Designing a nanobody against an acyl carrier protein

The most distinctive residue at this binding site is the serine of an Asp-Ser-Leu motif, the position where acyl carrier proteins typically attach their phosphopantetheine arm. The target here is an acyl carrier protein from Cytophagales, and the binder is a nanobody. Every structure and binding outcome below comes from computational prediction, and none has been measured.

Target sequence: MDTKSRVTDILASFGINASQLSGDAHFTRDLGLDSLDTVDLIMQLEQTFGIRIPDEDYPKLTTFQGVLDYLAQEHHAEVAA

Starting nanobody: DVQLVESGGGLVQPGGSLRLSCAASGFTSGTDVLGWFRQAPGKEREFIGAINWRSGRTFYAVSVKGRFTISRDNSKNTLYLQMNSLRPEDTAVYYCAAIESPPDNLFDMTFYWGQGTLVTVSS

Predicted complex (target, then binder):
């Protein structure tokens, strides 16, 4: 299962359909995620991809494309045990 | 400053239950989320679950879903973790956390941590 499909599945858990996922859609401003949802999203990304996301990187994860770009870089640079 | 003090840890037998408390103070307008984490010896800190303080909405890590329940008492500024059906692998130091974010950037998070309370699940 590819990275895009795995992230799409995570976002479905928040009630976000694939049709709402333009690459520039902002999770909080456009898609309505609140503060709890942002924590939930980050923790699910860490668990699903087996990575640790440093706090300073969280602002890179504000859009669907931002998440995909981050995971592509982290897959090459770091794999959590 | 946000201050968090956990209590309620101890020794419990497998299958048992324990309730942890986290006394919280010093909340700011940006403090919307409180949660529980744990750290077993030699392992990284593991997320357990969190609550939106205003709405009471919760979410849980898969490893504890159905066994652990997070609740809060706003009149006492206290967060709770009810742990049921405890297993030896639940043995860890349990930490309360508060997560502060500016309203215009919810991904800009600052974490505040308590000192931790030890839970040991062993016969």
């Amino acid at each position: 299962m590819d990275t895009k499909s795995r992230v799409t599945d995570i976002l479905a858990s928040f009630g976000i359909n694939a049709s709402q996922l333009s690459g520039d859609a902002h999770f909080t401003r456009d898609l309505g995620l609140d503060s709890l949802d942002t924590v939930d999203l980050i923790m699910q990304l860490e668990q699903t991809f087996g990575i640790r996301i440093p706090d300073e990187d969280y602002p890179k994860l504000t859009t669907f494309q931002g998440v995909l770009d981050y995971l592509a870089q982290e897959h090459h640079a770091e794999v959590a045990a | 400053d946000v201050q968090l003090v956990e209590s309620g840890g101890g020794l419990v037998q497998p299958g048992g239950s324990l309730r942890l408390s986290c006394a919280a103070s010093g909340f700011t307008s940006g403090t919307d989320v409180l949660g529980w984490f744990r750290q077993a010896p030699g392992k990284e800190r593991e997320f357990i679950g969190a609550i939106n303080w205003r709405s009471g909405r919760t979410f849980y890590a898969v490893s504890v879903k159905g066994r652990f329940t997070i609740s809060r008492d706003n009149s006492k500024n206290t967060l709770y973790l009810q742990m049921n059906s405890l297993r030896p692998e639940d043995t860890a130091v349990y930490y309360c956390a508060a997560i502060e974010s500016p309203p215009d950037n919810l991904f800009d998070m600052t974490f505040y941590w308590g000192q931790g309370t030890l839970v040991t699940v062993s016969s």

Residues are numbered sequentially along each chain, without an antibody numbering scheme. All mutations are in the nanobody, and each mutant is compared with the template, meaning the best design so far.

What happens with Phe107Tyr, in the third binding loop, CDR3? The predicted effect is negative, so the starting design remains the template. The phenylalanine sits in a largely hydrophobic pocket formed by the target's Phe27, Thr28, Thr38, Leu41, Ile42, Tyr58, Leu61 and Thr62. Tyrosine adds a hydrogen bond to the backbone of target Leu61 but loses Phe27 and Leu41. The new bond apparently does not repay the lost nonpolar contact.

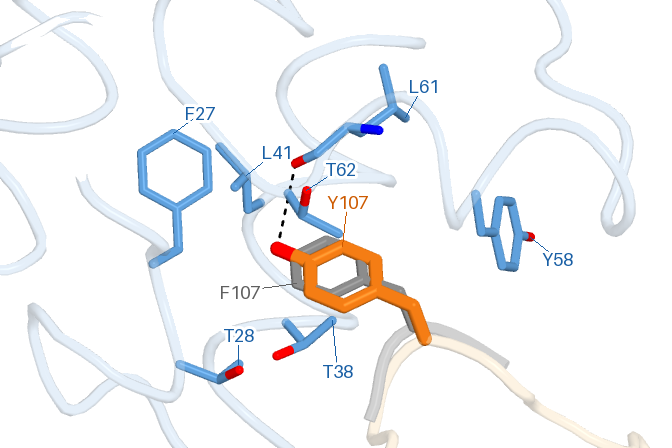
Phe107Tyr, with the old side chain in gray, the new one in orange and target residues, including Phe27, Leu41 and Leu61, in blue. These views use one predicted model apiece and draw its polar contacts as dashes; the discussion ignores those that don't recur across predictions.

How does Asp108Val, next along CDR3, fare? It is predicted to be advantageous, and this mutant becomes the template. The aspartate has no lasting contact with the target, and valine only grazes target Pro59. So light a touch explains little, but removing a negative charge near an acidic protein may help.

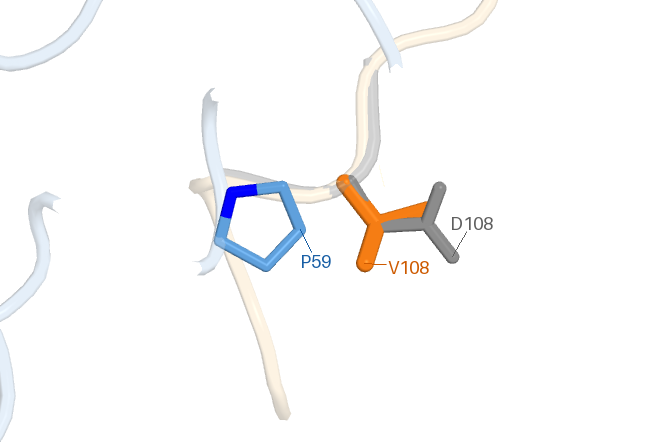
Asp108Val beside the target's Pro59.

What about Phe107Asp? This mutation is computed to be strongly unfavorable and is dropped. Aspartate gives up the pocket and instead forms a hydrogen bond with target His26 and a salt bridge with target Arg29. The whole nanobody shifts: its Phe37 meets target Asp55 and Tyr58, while its Asn52 and Leu106 leave target Leu36 and Asp34. Burying a charge among nonpolar side chains is costly, which probably drives the rearrangement.

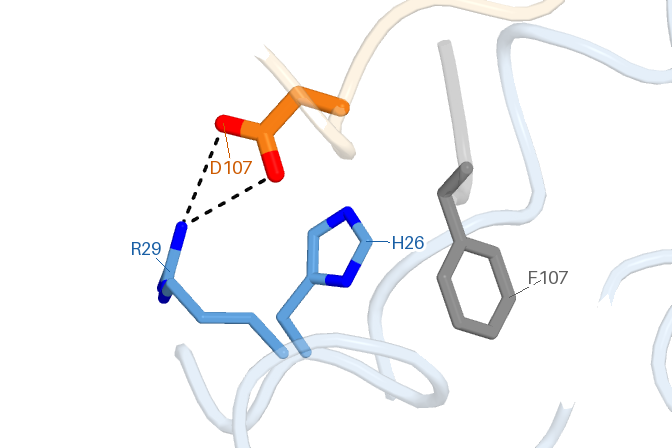
Phe107Asp with target His26 and Arg29, the old binder superimposed on the new pose.

What does Phe59Lys do in CDR2? Its predicted effect is positive, and it joins Val108 in the template. The phenylalanine lies against the target's Leu36, Val39, Asp40 and Met43. Lysine lets go of Val39 and Met43 but stays against Leu36 and Asp40, and forms a salt bridge with the latter. It seems well matched to this mixed surface, offering a hydrocarbon stem to the leucine and a charged tip to the aspartate.

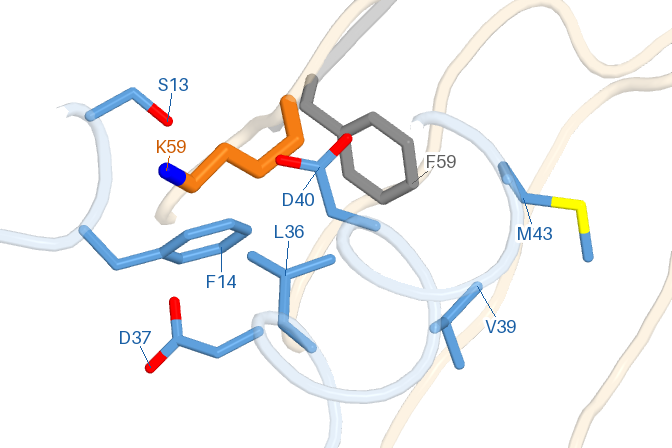
Phe59Lys among target residues including Leu36, Val39, Asp40 and Met43.

How do Arg57Glu, Asp104Tyr, Leu106Thr and Met109Phe work together? The combination is predicted to be very damaging, and the template stands. In CDR2, Arg57 forms salt bridges with target Asp34 and Asp37, whereas glutamate puts a like charge beside Asp34. In CDR3, Thr106 loses the leucine's contacts with target Thr28 and Asp34, though its backbone hydrogen bonds to Thr38. The binder's Tyr104 finds no steady partner, and Phe109 keeps the methionine's neighbors. The charge reversal is the likeliest culprit, but this mutant does not isolate it.

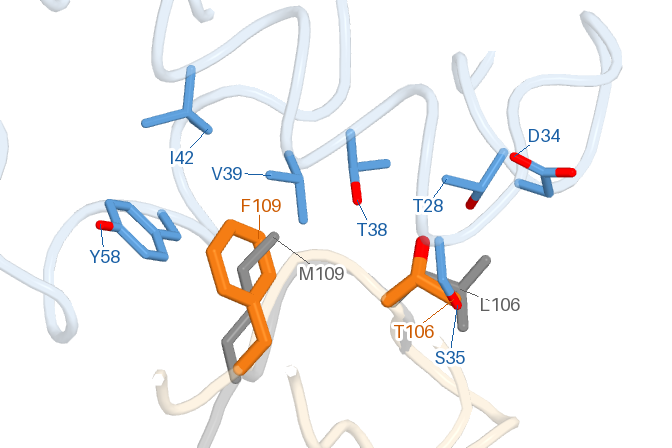
Leu106Thr and Met109Phe with target residues including Thr28, Ser35, Thr38 and Tyr58.

What follows from Asp32Glu, Arg57Ser, Phe107Ile and Phe111Pro? The predicted effect is strongly negative, so none is kept. Ser57 cannot replace the arginine's salt bridges, and the smaller Ile107 misses much of the pocket, including target Phe27, Leu41 and Leu61. Pro111 in CDR3 loses the ring's contacts with target Asp55 and Tyr58, while Glu32 in CDR1 loses a faint touch on target Ser35. The nanobody also changes position, plausibly because several supports go at once.

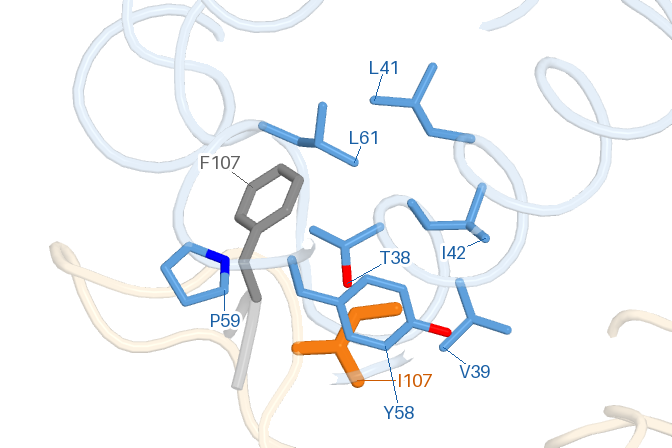
Phe107Ile with target residues including Thr38, Val39, Ile42 and Tyr58.

Does Asn52His, in CDR2, make a difference? It is predicted to be tolerated, with no clear gain, so the template keeps asparagine. Both side chains rest on target Leu36, and the binder's Asp32 settles closer to target Ser35. Histidine appears to do much the same job as the residue it replaces.

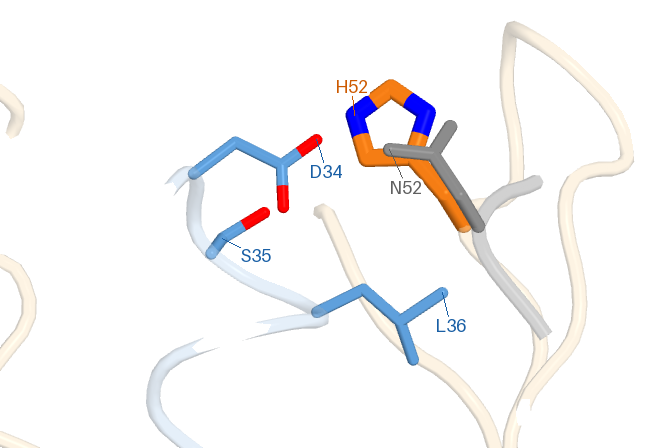
Asn52His near the target's Asp34, Ser35 and Leu36.

What is the effect of Leu106Ser? It is computed to be unfavorable, and leucine stays. Leu106 covers the target's Thr28, Asp34 and Ser35, while serine only brushes target Pro59 and Thr62. The neighboring binder residue, Phe107, also loses contact with target Ile42. A bulky side chain here may both cover the pocket's rim and help seat the ring next to it.

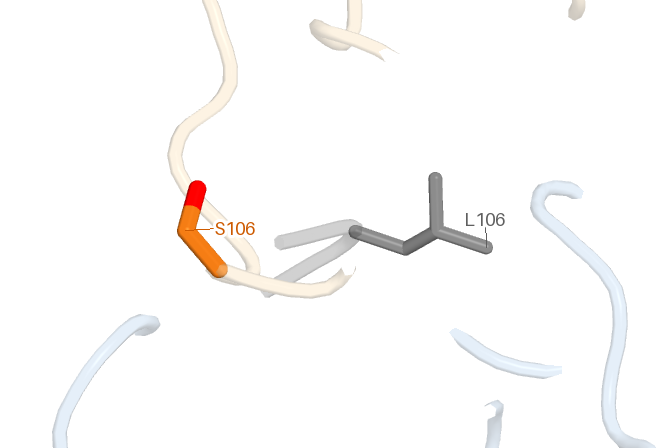
Leu106Ser, with the old binder superimposed on the new pose and no target residue near enough to be drawn.

And the set Asp32Asn, Arg57Asn, Leu106Phe and Phe107Tyr? This mutant is predicted to be damaging and is set aside. Asn32 leans on target Ser35, and Phe106 adds target Thr38 to the leucine's contacts. However, Asn57 lacks the arginine's salt bridges, and Tyr107 again misses target Phe27 and Leu41. Those losses seem to outweigh the gains, even with a new salt bridge from the binder's Lys59 to target Asp37.

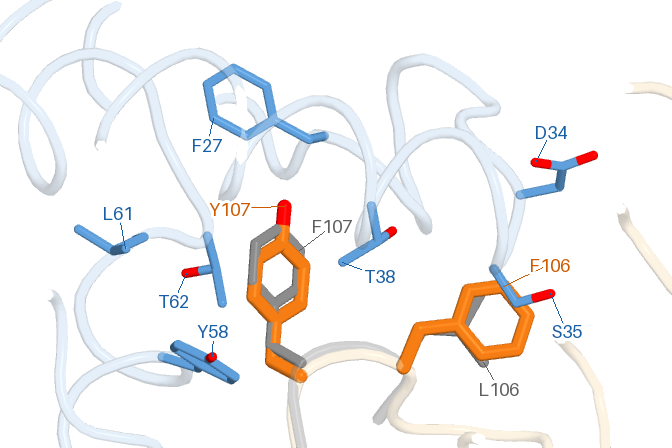
Phe107Tyr and Leu106Phe with target residues including Phe27, Asp34, Thr38 and Tyr58.

What comes of Asp32Leu, Leu34Met, Asn52His and Pro102Asp? Together they are computed to be favorable, and all four enter the template. Leu32 and Met34 in CDR1 and Asp102 in CDR3 make no steady contact with the target, and His52 rests on target Leu36 as asparagine does. The new feature is a backbone hydrogen bond from the binder's Thr31 to target Ser35. A subtle reshaping of CDR1 could be responsible, but no single mutation can take the credit.

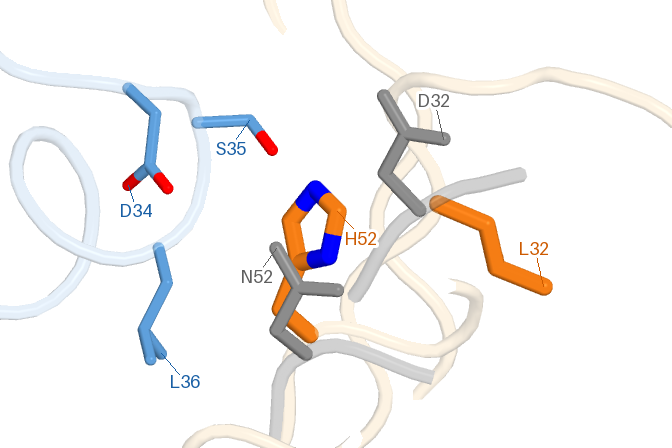
Asn52His and Asp32Leu with the target's Asp34, Ser35 and Leu36.

How does Ile51Val, in CDR2, compare? The predicted effect is neutral, and the template is unchanged. Either side chain only skims target Leu36, so removing a methyl group probably takes little away from the interface.

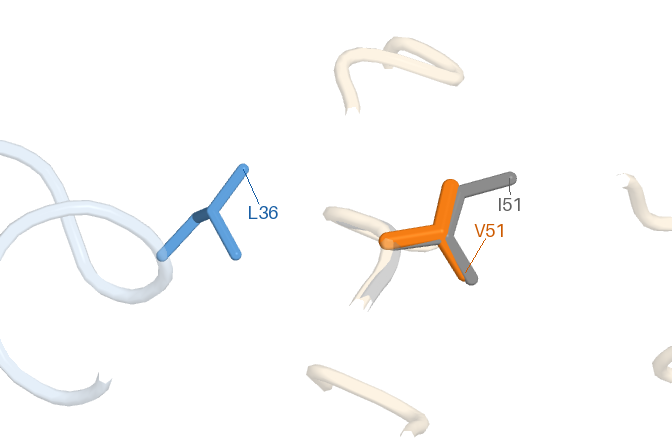
Ile51Val near the target's Leu36.

What happens with His52Phe, Ser101Gly, Phe107Leu and Phe111Tyr? They are predicted to be severely damaging and are not carried forward. The mutant has no reliably predicted placement on the target, so its contacts cannot be read. In the template, His52 meets target Leu36, Ser101 grazes target Ser35, Phe107 fills the pocket, and Phe111 lies against target Met43 and Tyr58. Losing the pocket's ring and loosening CDR3 with glycine are possible causes.

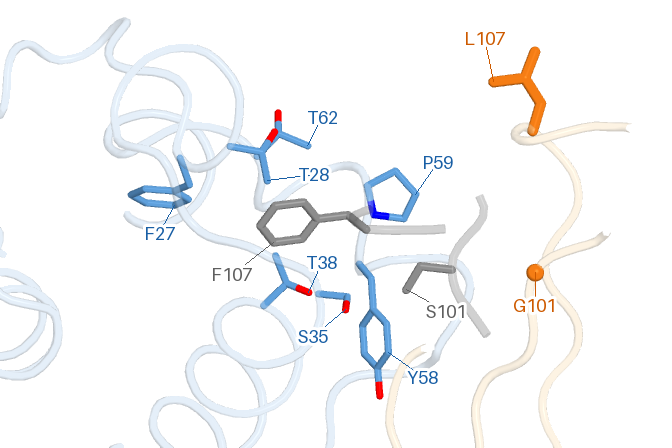
Phe107Leu and Ser101Gly, superimposed on the earlier design's pose, with target residues including Phe27, Ser35, Thr38 and Tyr58.

What about Arg57Ser, Thr58Asp, Asn105Leu and Phe111His? The computed result is highly unfavorable, and the template holds. Here too the placement is too uncertain to interpret. The mutations remove the arginine that pairs with target Asp34 and Asp37, add an acid next to that position, and put a more polar ring where Phe111 meets target Met43 and Tyr58. Any of these could contribute, as could replacing Asn105, which lightly touches target Pro59 and Thr62.

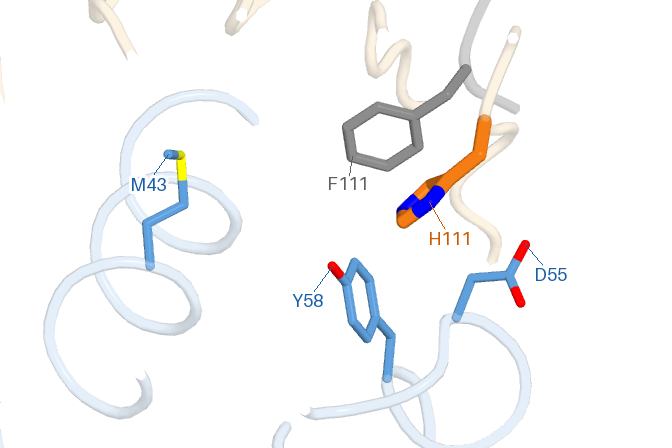
Phe111His with the target's Met43, Asp55 and Tyr58.

How does His52Thr fare by itself? The predicted effect is negative, so histidine stays. Threonine still touches target Leu36, and the binder's Lys59 gains a salt bridge to target Asp37. In CDR1, however, Thr31 loses its hydrogen bond to target Ser35 and Val33 loses target Val39. Since asparagine and histidine perform alike in an earlier template, threonine's branched shape may be less able to support the neighboring loop.

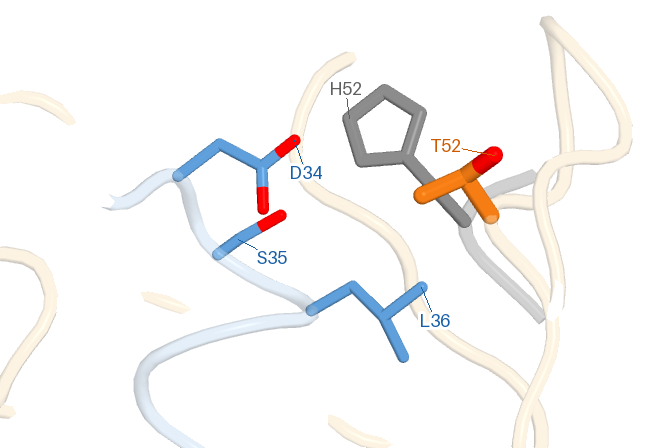
His52Thr beside the target's Asp34, Ser35 and Leu36.

What does Val108Leu change? It is predicted to be tolerated without being an advance, and valine is retained. Leucine makes fuller contact with target Pro59, but the binder's Phe107 slips away from target Leu41. The two effects may cancel, or this position may benefit mainly from no longer being an aspartate.

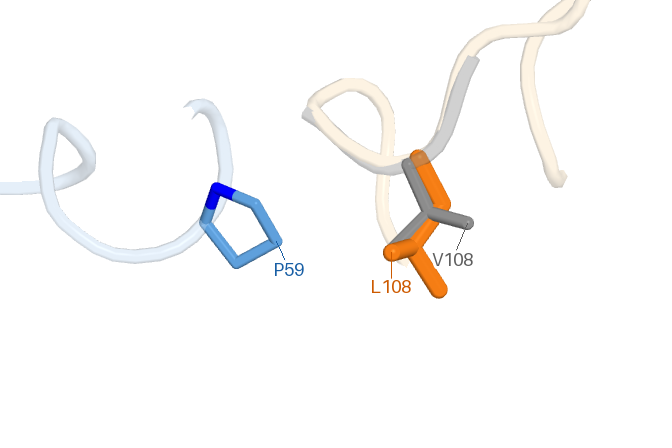
Val108Leu next to the target's Pro59.

Where does Lys59Tyr lead? It is computed to be unfavorable, and the template keeps lysine. Tyrosine lies against target Asp40 and hydrogen bonds to it, but the salt bridge and the contact with target Leu36 are gone. With both phenylalanine and tyrosine trailing lysine, positive charge looks like the useful property here.

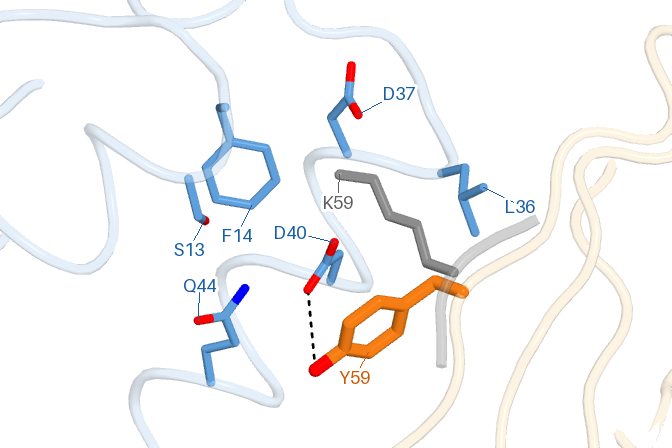
Lys59Tyr with target residues including Leu36, Asp37 and Asp40.

What is the result of Val33Arg, in CDR1? This mutation is predicted to be very damaging, and valine remains. Val33 nestles against the target's Ser35, Leu36 and Val39. Arginine hydrogen bonds to target Thr38 and the backbone of Ser35, but loses Val39. The binder also loses the bond from Thr31 to target Ser35 and the contact between His52 and target Leu36. The long, charged side chain probably crowds a snug spot and displaces its neighbors.

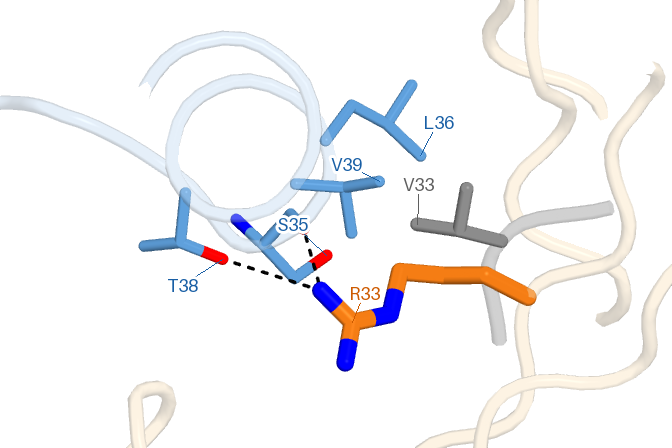
Val33Arg with the target's Ser35, Leu36, Thr38 and Val39.

The best design overall carries Asp32Leu, Leu34Met, Asn52His, Phe59Lys, Pro102Asp and Asp108Val. It is computed to be far more favorable than the starting nanobody, and its interface is predicted with confidence.

Final sequence: DVQLVESGGGLVQPGGSLRLSCAASGFTSGTLVMGWFRQAPGKEREFIGAIHWRSGRTKYAVSVKGRFTISRDNSKNTLYLQMNSLRPEDTAVYYCAAIESDPDNLFVMTFYWGQGTLVTVSS

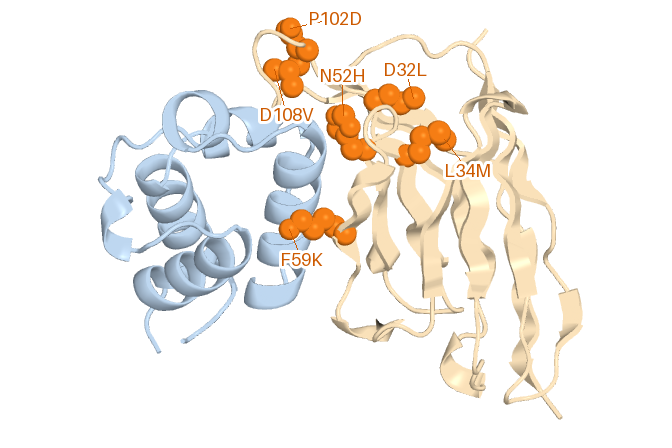
The final complex, with the target in pale blue, the nanobody in pale orange and the side chains that differ from the start as orange spheres.

The predictions favor a binder that fills this target's hydrophobic pocket and pairs with its acidic patch. Phenylalanine is the best residue tried at binder position 107, reaching target Phe27, Leu41 and Leu61, with a bulky Leu106 on the rim and a nonpolar valine or leucine at 108. The binder's Met109 and Phe111 extend the contact around target Tyr58, and its framework Phe37 and Phe47 cover target Met43, though none of these is tested alone. In CDR2, the favored side chains are positive: Lys59 for target Asp40 and, judging from combined mutants, Arg57 for target Asp34 and Asp37. Around target Ser35 and Leu36, the predictions prefer a compact Val33 and histidine or asparagine at binder position 52.

They disfavor a hydroxyl or negative charge at binder position 107, serine at 106, threonine at 52, an aromatic ring at 59 and arginine at 33. Against this target, an added hydrogen bond or salt bridge is not expected to help when it costs the close nonpolar fit around it.